Biochemist: A lysine near the end of a target helix, held between a tryptophan and a glutamate of the antibody, catches my eye. The target is a DUF4404 family protein from Chloroflexota, possibly one domain of it, and the binder is an antibody Fv.

Target: MAPEPLKKLQQEIEKTQASNDEQAASMADLRDHIQRAIDEPENAPGLLEALRDSFAQFQADHPQLAAAIQSAVDFLAESGV

Starting design: VH: EVQLQESGAELMKPGASVKISCKATGYSSTNDWIEWIKQRPGHSLEWIGEINIDTGTAYYNEKVKGKVTFTADASSNTAYMQLSSLTSEDSAVYYCARDEDFESYWGQGTTLTVSS VL: DIELTQSPATLSVTPGDSVSLSCRASQSVYSSLHWYQQKSHESPRLLIKYVTHLVSGIPSRFSGSGSGTDFTLSINSVETEDFGVYFCQQDMFETDTFGGGTKLDIK

The predicted pose of the binder on its target:
Amino acid sequence: MAPEPLKKLQQEIEKTQASNDEQAASMADLRDHIQRAIDEPENAPGLLEALRDSFAQFQADHPQLAAAIQSAVDFLAESGV
Amino acid sequence: EVQLQESGAELMKPGASVKISCKATGYSSTNDWIEWIKQRPGHSLEWIGEINIDTGTAYYNEKVKGKVTFTADASSNTAYMQLSSLTSEDSAVYYCARDEDFESYWGQGTTLTVSS
Amino acid sequence: DIELTQSPATLSVTPGDSVSLSCRASQSVYSSLHWYQQKSHESPRLLIKYVTHLVSGIPSRFSGSGSGTDFTLSINSVETEDFGVYFCQQDMFETDTFGGGTKLDIK
Repeated sequence: MAPEPLKKLQQEIEKTQASNDEQAASMADLRDHIQRAIDEPENAPGLLEALRDSFAQFQADHPQLAAAIQSAVDFLAESGV
Repeated sequence: EVQLQESGAELMKPGASVKISCKATGYSSTNDWIEWIKQRPGHSLEWIGEINIDTGTAYYNEKVKGKVTFTADASSNTAYMQLSSLTSEDSAVYYCARDEDFESYWGQGTTLTVSS
Repeated sequence: DIELTQSPATLSVTPGDSVSLSCRASQSVYSSLHWYQQKSHESPRLLIKYVTHLVSGIPSRFSGSGSGTDFTLSINSVETEDFGVYFCQQDMFETDTFGGGTKLDIK
């Protein structure tokens, strides 16, 4: 079972309609990183980095996705990543 | 411009099943999630779950496991909620709702009365 | 599940009074906290989304504030059309939850 913050983040990515091509590419990249981290915990550092890099571009027009990103960052940091 | 039209009020006997519909019009995107909310008289709102009309993917509140089933018909842009094994505790107004960006759209509500 | 505790349960005021309604979350919901108004025999109406964003068409006498776990809906100079029940909602987690509501009554 995926951790709740990562499951919620997957759901928010699914519900978010990208405002531009850069956002669409970032969301696709996050989707891949999330799945890899769920499949193999060793991939968590790569996911944490991708989340931090993507946060700012969603903050203004996709606050729900940005909140889910921040929650996932906090979860990973708390887990010792 | 988004409008949600729910099916009409229902009067049902305990033990029966009922199916409530929610037709969305004014749809402008491919990612079409419909939420369902229950409100018993004099009580707060209770989130039942949500379904994506296009994919059929559904998420349920754990409290309704075994009671509620969501289905959808993408061609008619309609979501359905079936309630089974009805009891008096199922008597409520059931809303469907949809969030868009910084807006929220709600159906008019379907009143379900379960009475012996 | 995340619990949202609203207080007070009932608030009796005279039109023209200014009021604040509280919503406390059992854990951080970040900015995913929204406010609804429900009048008798009506569907809920979204007032404020993401803590502070006033929805188009909602009077400017409504405002929201707070962060994390403590949130406030403020109504500056209540009008007769404002009486009803106010709910907070969070959708930060897999299961959405609503507060128990604050009933705003005429004194």

Structural biologist: That lysine is K15. All structures and outcomes here are computed rather than measured. Numbering runs sequentially along each chain; H: and L: mark the antibody's heavy and light chains, and target residues have no prefix. In the starting design, our baseline, the heavy chain meets Q11, E14, K15 and P63, while the light chain covers E4, K7, K8 and the helix from P63 to D74.

Biochemist: What does the first step, H:E50D in CDR-H2, do?

Structural biologist: It is expected to hurt badly. H:E50 forms a salt bridge with K15, and the variant has no reliable pose. Aspartate keeps the charge but is a carbon shorter, so reach probably matters.

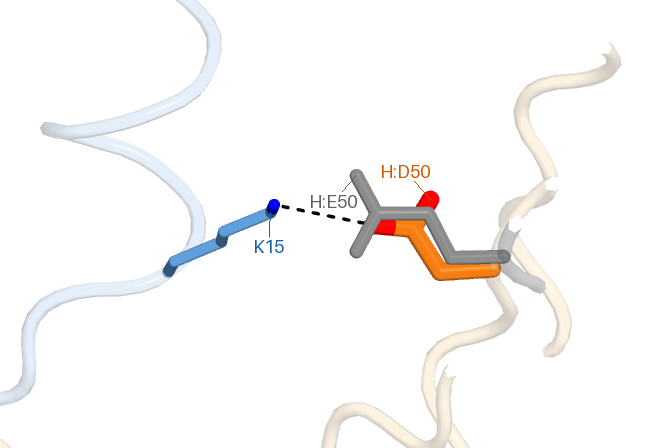
H:E50D beside K15, with the old side chain gray, the new one orange and target residues blue. These views use one predicted model apiece and draw its polar contacts as dashes; the text counts only contacts that most of the models share.

Biochemist: And L:M92Y, in CDR-L3?

Structural biologist: The calculation strongly disfavors it. The methionine lies against A67 and A68, whereas the tyrosine variant cannot be placed confidently. A rigid ring may not fit where a flexible chain does.

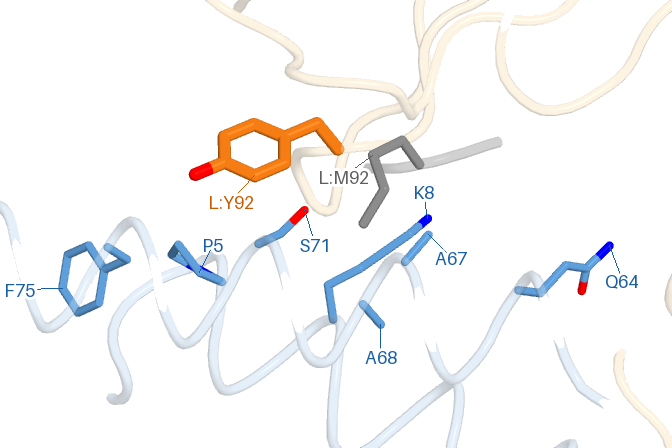
L:M92Y with nearby target residues, including A67 and A68.

Biochemist: How about H:S29Y, H:N31Y and H:T57Y together?

Structural biologist: That is expected to be a weaker binder. The original residues only graze Q17, K15 and E14, respectively. The variant's pose is uncertain; crowding is plausible, but no single tyrosine can be blamed.

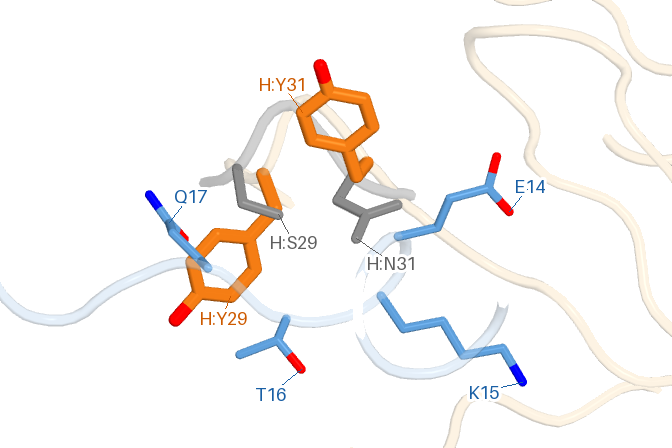
H:N31Y and H:S29Y near E14, K15, T16 and Q17.

Biochemist: What about L:Y50R, in CDR-L2?

Structural biologist: It is expected to hurt a great deal. The tyrosine rests on P63 and Q64, and no trustworthy pose emerges with arginine. A long, positive side chain may suit that uncharged patch poorly.

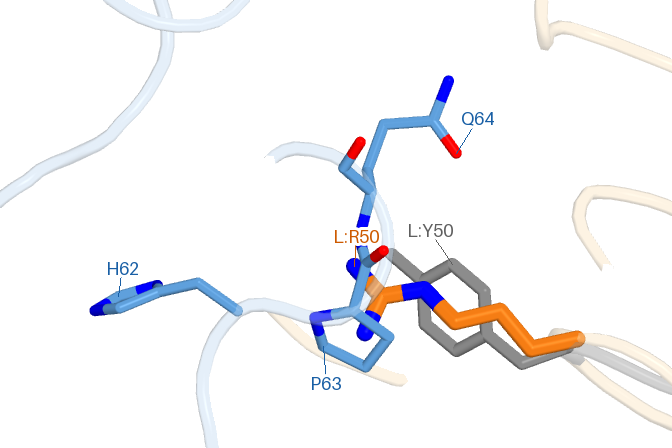
L:Y50R near H62, P63 and Q64, with the variant laid onto the earlier pose.

Biochemist: And L:Y50F at the same position?

Structural biologist: This mutation is expected to help, and it enters the baseline. Phenylalanine covers P63 and Q64 just as tyrosine does, so the contacts do not explain the gain. Perhaps the hydroxyl is costly to bury there.

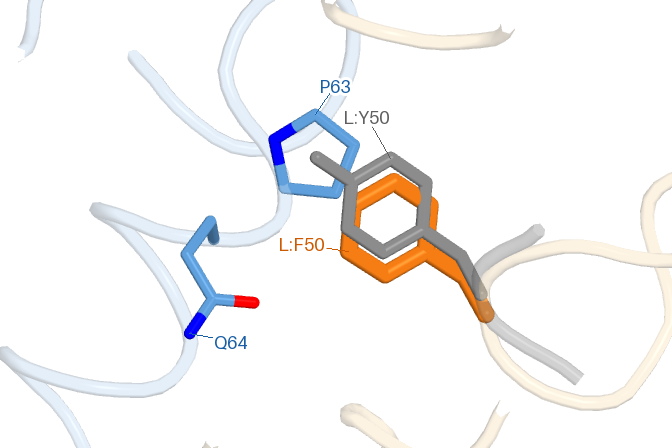
L:Y50F beside P63 and Q64.

Biochemist: What comes of L:S31Y, in CDR-L1?

Structural biologist: A much weaker binder is expected, so the baseline stays. Where serine brushes A67, tyrosine lies against Q70 and D74 and hydrogen-bonds to D74. Across the interface, though, H:N31 and H:W33 lose hold of E14, and H:Y59 leaves Q11. Those losses may outweigh the local gain.

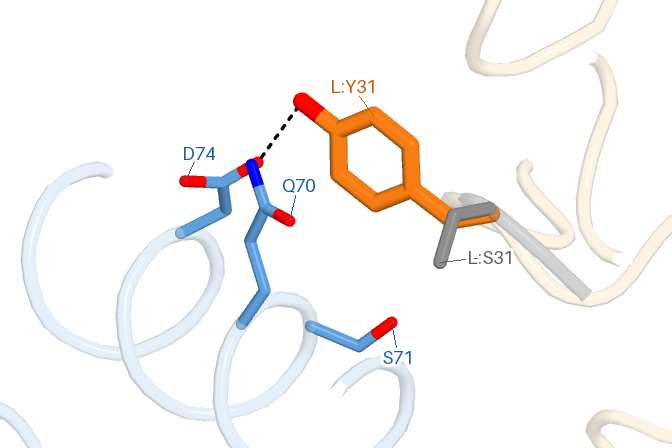
L:S31Y near Q70, S71 and D74, with the old binder laid onto the new pose.

Biochemist: Suppose L:S31Y comes with H:E100R, in CDR-H3?

Structural biologist: The calculation favors the pair, and both join the baseline. H:E100 has no steady partner, but arginine forms a salt bridge with E12, hydrogen-bonds to T16 and lies along Q64 and K15, despite the latter's like charge. The pose shifts, with L:Y31 against Q70, S71 and D74. Only the arginine separates this from the previous step, so it makes the difference, probably by complementing E12. Whether it helps without the tyrosine is unknown.

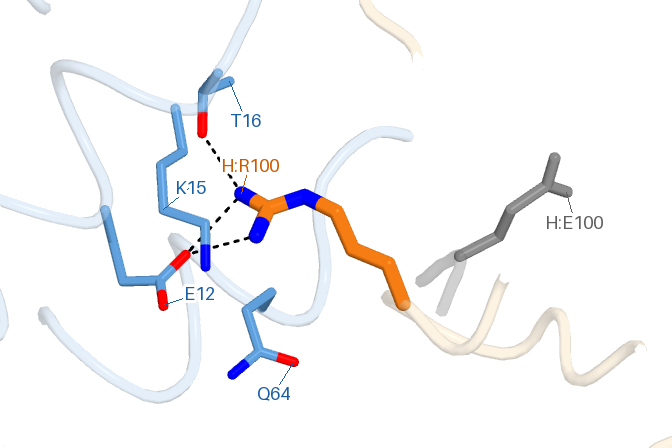
H:E100R among E12, K15, T16 and Q64, with the old binder laid onto the new pose.

Biochemist: Next, H:T30E, H:T57K and L:F50H?

Structural biologist: Together they are expected to give a stronger binder, and all three are carried forward. H:K57 forms a salt bridge with E14, where threonine has no lasting contact. H:E30 keeps the hydrogen bond to Q17, and L:H50 keeps the packing on P63, Q64 and A67. H:N31 and H:W33 also regain E14, and H:D101 bonds to H62. The new charge pair is a tempting explanation, but nothing isolates it.

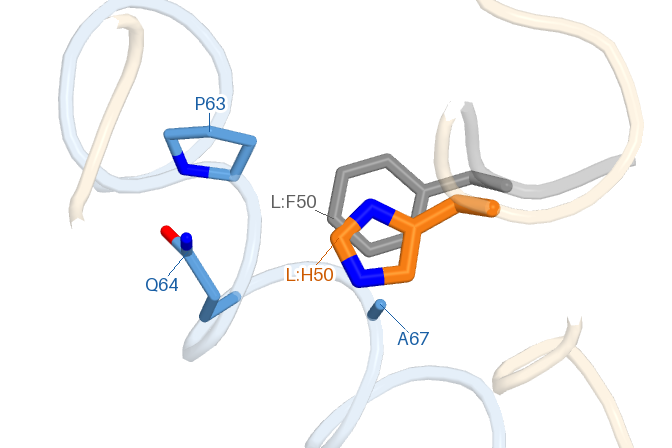
L:F50H beside P63, Q64 and A67.

Biochemist: How do H:N31L and H:F102I fare?

Structural biologist: They are expected to hurt. Leucine lacks the amide through which H:N31 bonds to the E14 backbone. Isoleucine only skims A60, whereas the phenylalanine ring spans A60, D61 and P63. Either loss could be responsible.

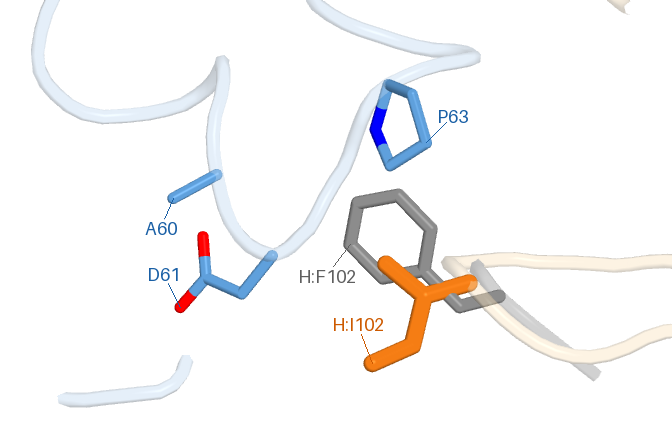
H:F102I near A60, D61 and P63.

Biochemist: And L:S32A, L:H53N and L:F93D?

Structural biologist: The calculation is essentially indifferent, so the baseline stands. L:S32 only grazes K8 by now, and position L:53 has no steady contact either way. L:D93 trades packing on E4 for a like charge beside it, while L:Q27 gains a hydrogen bond to E4, which may compensate.

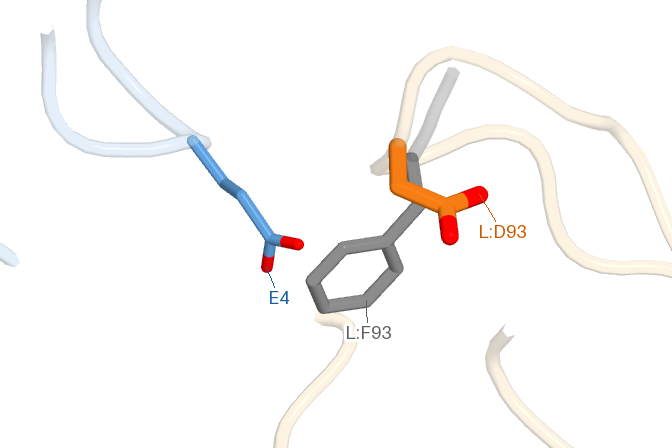
L:F93D beside E4.

Biochemist: What of H:N31E with H:F102Y?

Structural biologist: That combination is heavily disfavored by the calculation. H:E31 bonds to the backbone of Q17 instead of E14, and H:Y102 retains only P63. H:W33 also slips off E14, and H:D101 off H62. Even a modest change like an added hydroxyl might unsettle these loops, though the two mutations cannot be separated.

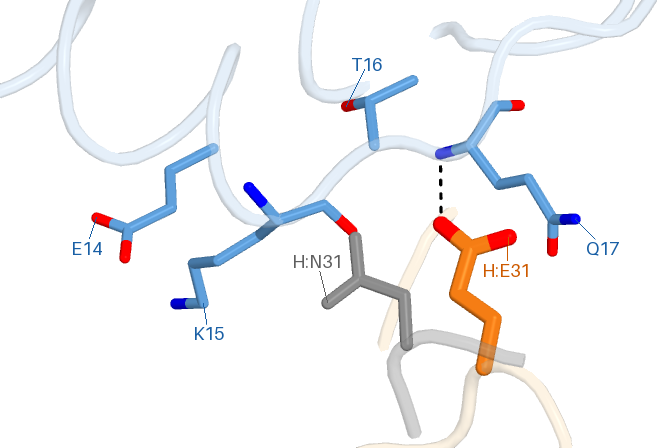
H:N31E near E14, K15, T16 and Q17.

Biochemist: Then H:D32L, H:E103D and L:M92L?

Structural biologist: Expect a weaker binder. Neither heavy-chain position touches the target steadily, before or after. L:M92 now reaches P5, K8 and S71, but the branched leucine keeps only K8. Hydrogen bonds to E14 and H62 also vanish, so the heavy-chain mutations may act indirectly.

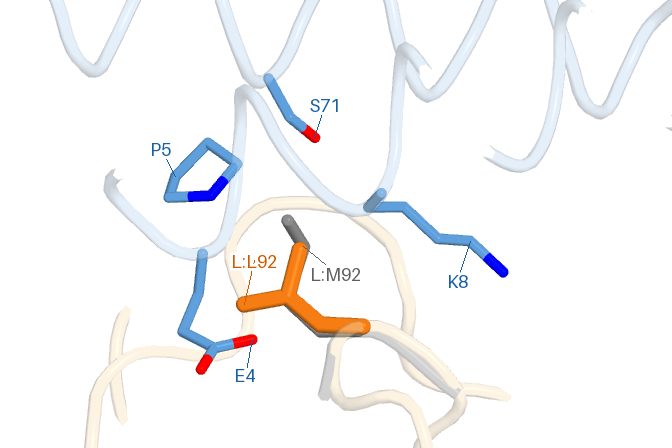
L:M92L among E4, P5, K8 and S71.

Biochemist: What does H:R100P do alone?

Structural biologist: It is expected to hurt severely. Proline gives up the salt bridge with E12 and the packing on K15 and Q64, and H:F102 comes away from A60 and D61. Besides removing the charge, proline may distort CDR-H3.

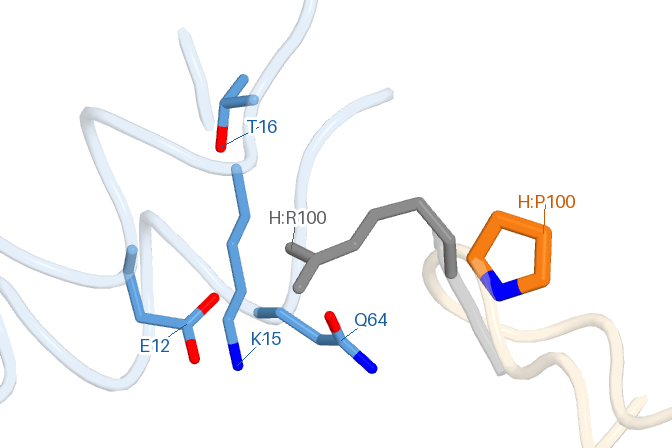
H:R100P near E12, K15, T16 and Q64.

Biochemist: And L:H50D?

Structural biologist: It is expected to make little difference, and histidine stays. Aspartate keeps A67 but releases P63 and Q64, while L:H53 takes up P63 and L:Y31 gains a backbone hydrogen bond to S71. Neighbors seem able to compensate, so a ring is apparently dispensable here.

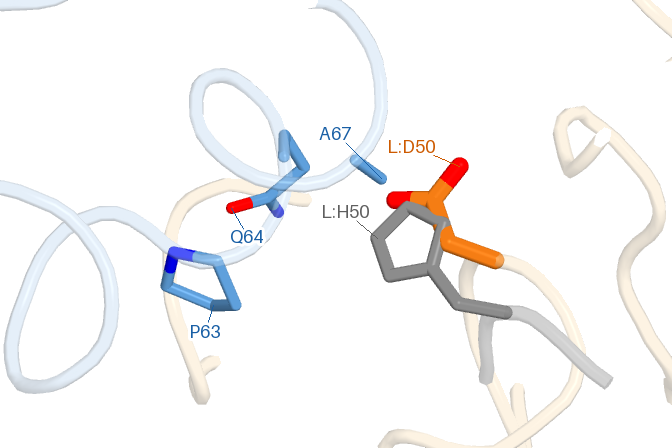
L:H50D near P63, Q64 and A67.

Biochemist: How about L:Y30L, L:Y31N and L:H50Y?

Structural biologist: This variant is expected to be a far weaker binder. L:Y30 covers P5, S71, D74, F75 and E78, bonding to E78, while leucine merely brushes Q70 and D74. L:N31 loses the tyrosine's packing and its bond to D74. L:Y50 touches P63 and bonds to the Q64 backbone. I suspect the lost CDR-L1 rings, although tyrosine at L:50 also trails phenylalanine earlier.

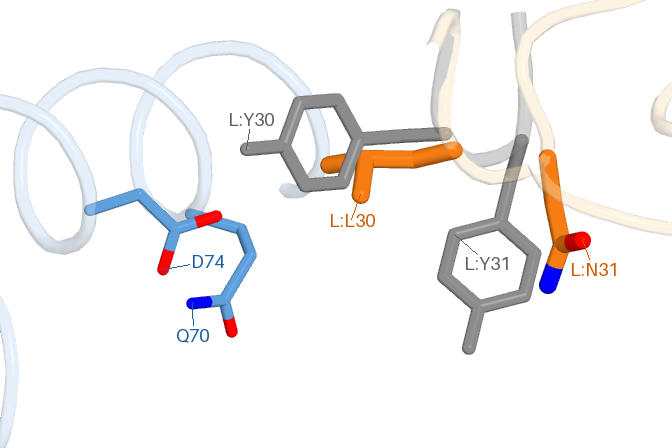
L:Y30L and L:Y31N near Q70 and D74, with the old binder laid onto the new pose.

Biochemist: And L:M92L with L:E94D?

Structural biologist: The calculation disfavors them. Leucine touches E4 and K8 but again misses P5 and S71, and the shorter aspartate loses the glutamate's faint contact with E4 and K7. Both variants carrying L:L92 fall behind, which points toward methionine without proving it.

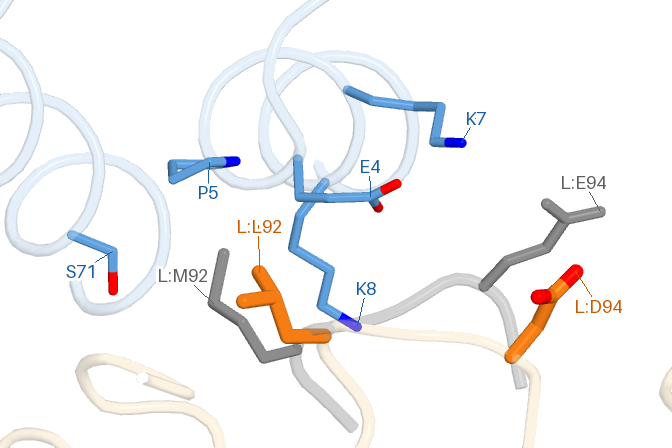
L:M92L and L:E94D near E4, P5, K7, K8 and S71.

Biochemist: Which design comes out best overall?

Structural biologist: The baseline from step eight, which differs from the start by H:T30E, H:T57K, H:E100R, L:S31Y and L:Y50H. It is expected to be a much stronger binder, and its modelled interface is confident.

Final design: VH: EVQLQESGAELMKPGASVKISCKATGYSSENDWIEWIKQRPGHSLEWIGEINIDTGKAYYNEKVKGKVTFTADASSNTAYMQLSSLTSEDSAVYYCARDRDFESYWGQGTTLTVSS VL: DIELTQSPATLSVTPGDSVSLSCRASQSVYYSLHWYQQKSHESPRLLIKHVTHLVSGIPSRFSGSGSGTDFTLSINSVETEDFGVYFCQQDMFETDTFGGGTKLDIK

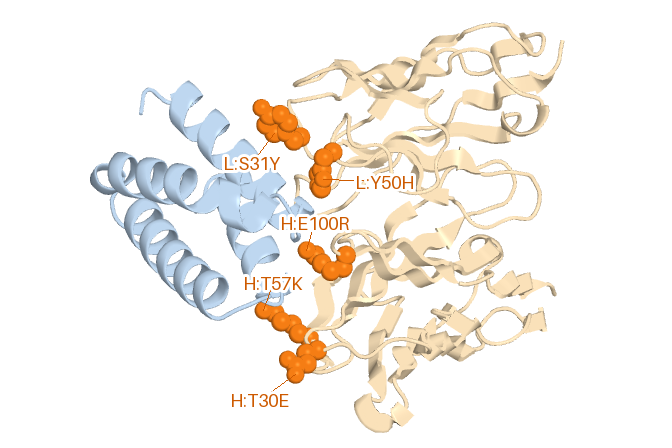
The whole final complex, with the target pale blue, the binder pale orange and side chains that differ from the start as orange spheres.

Biochemist: So what does this target want from a binder?

Structural biologist: The predictions favor long, complementary charges along the helix bearing K15: glutamate at H:50 for K15 and arginine at H:100 for E12, the best-supported pairings, plus lysine at H:57 for E14 and aspartate at L:91 for K8. H:W33 and H:N31 add packing and a backbone bond around E14.

On the other helix and the loop before it, they favor phenylalanine at H:102 over A60, D61 and P63, and tyrosines at L:30 and L:31 against S71 and D74, with L:Y31 supported only alongside H:R100. Flexible methionine suits L:92, while L:50 accepts phenylalanine, histidine or aspartate.

They argue against shortening H:E50, proline at H:100, arginine at L:50 and tyrosine at L:92, and, less directly, against replacing H:N31 or H:F102. Above all, they warn against gaining contacts on one helix at the cost of those on the other.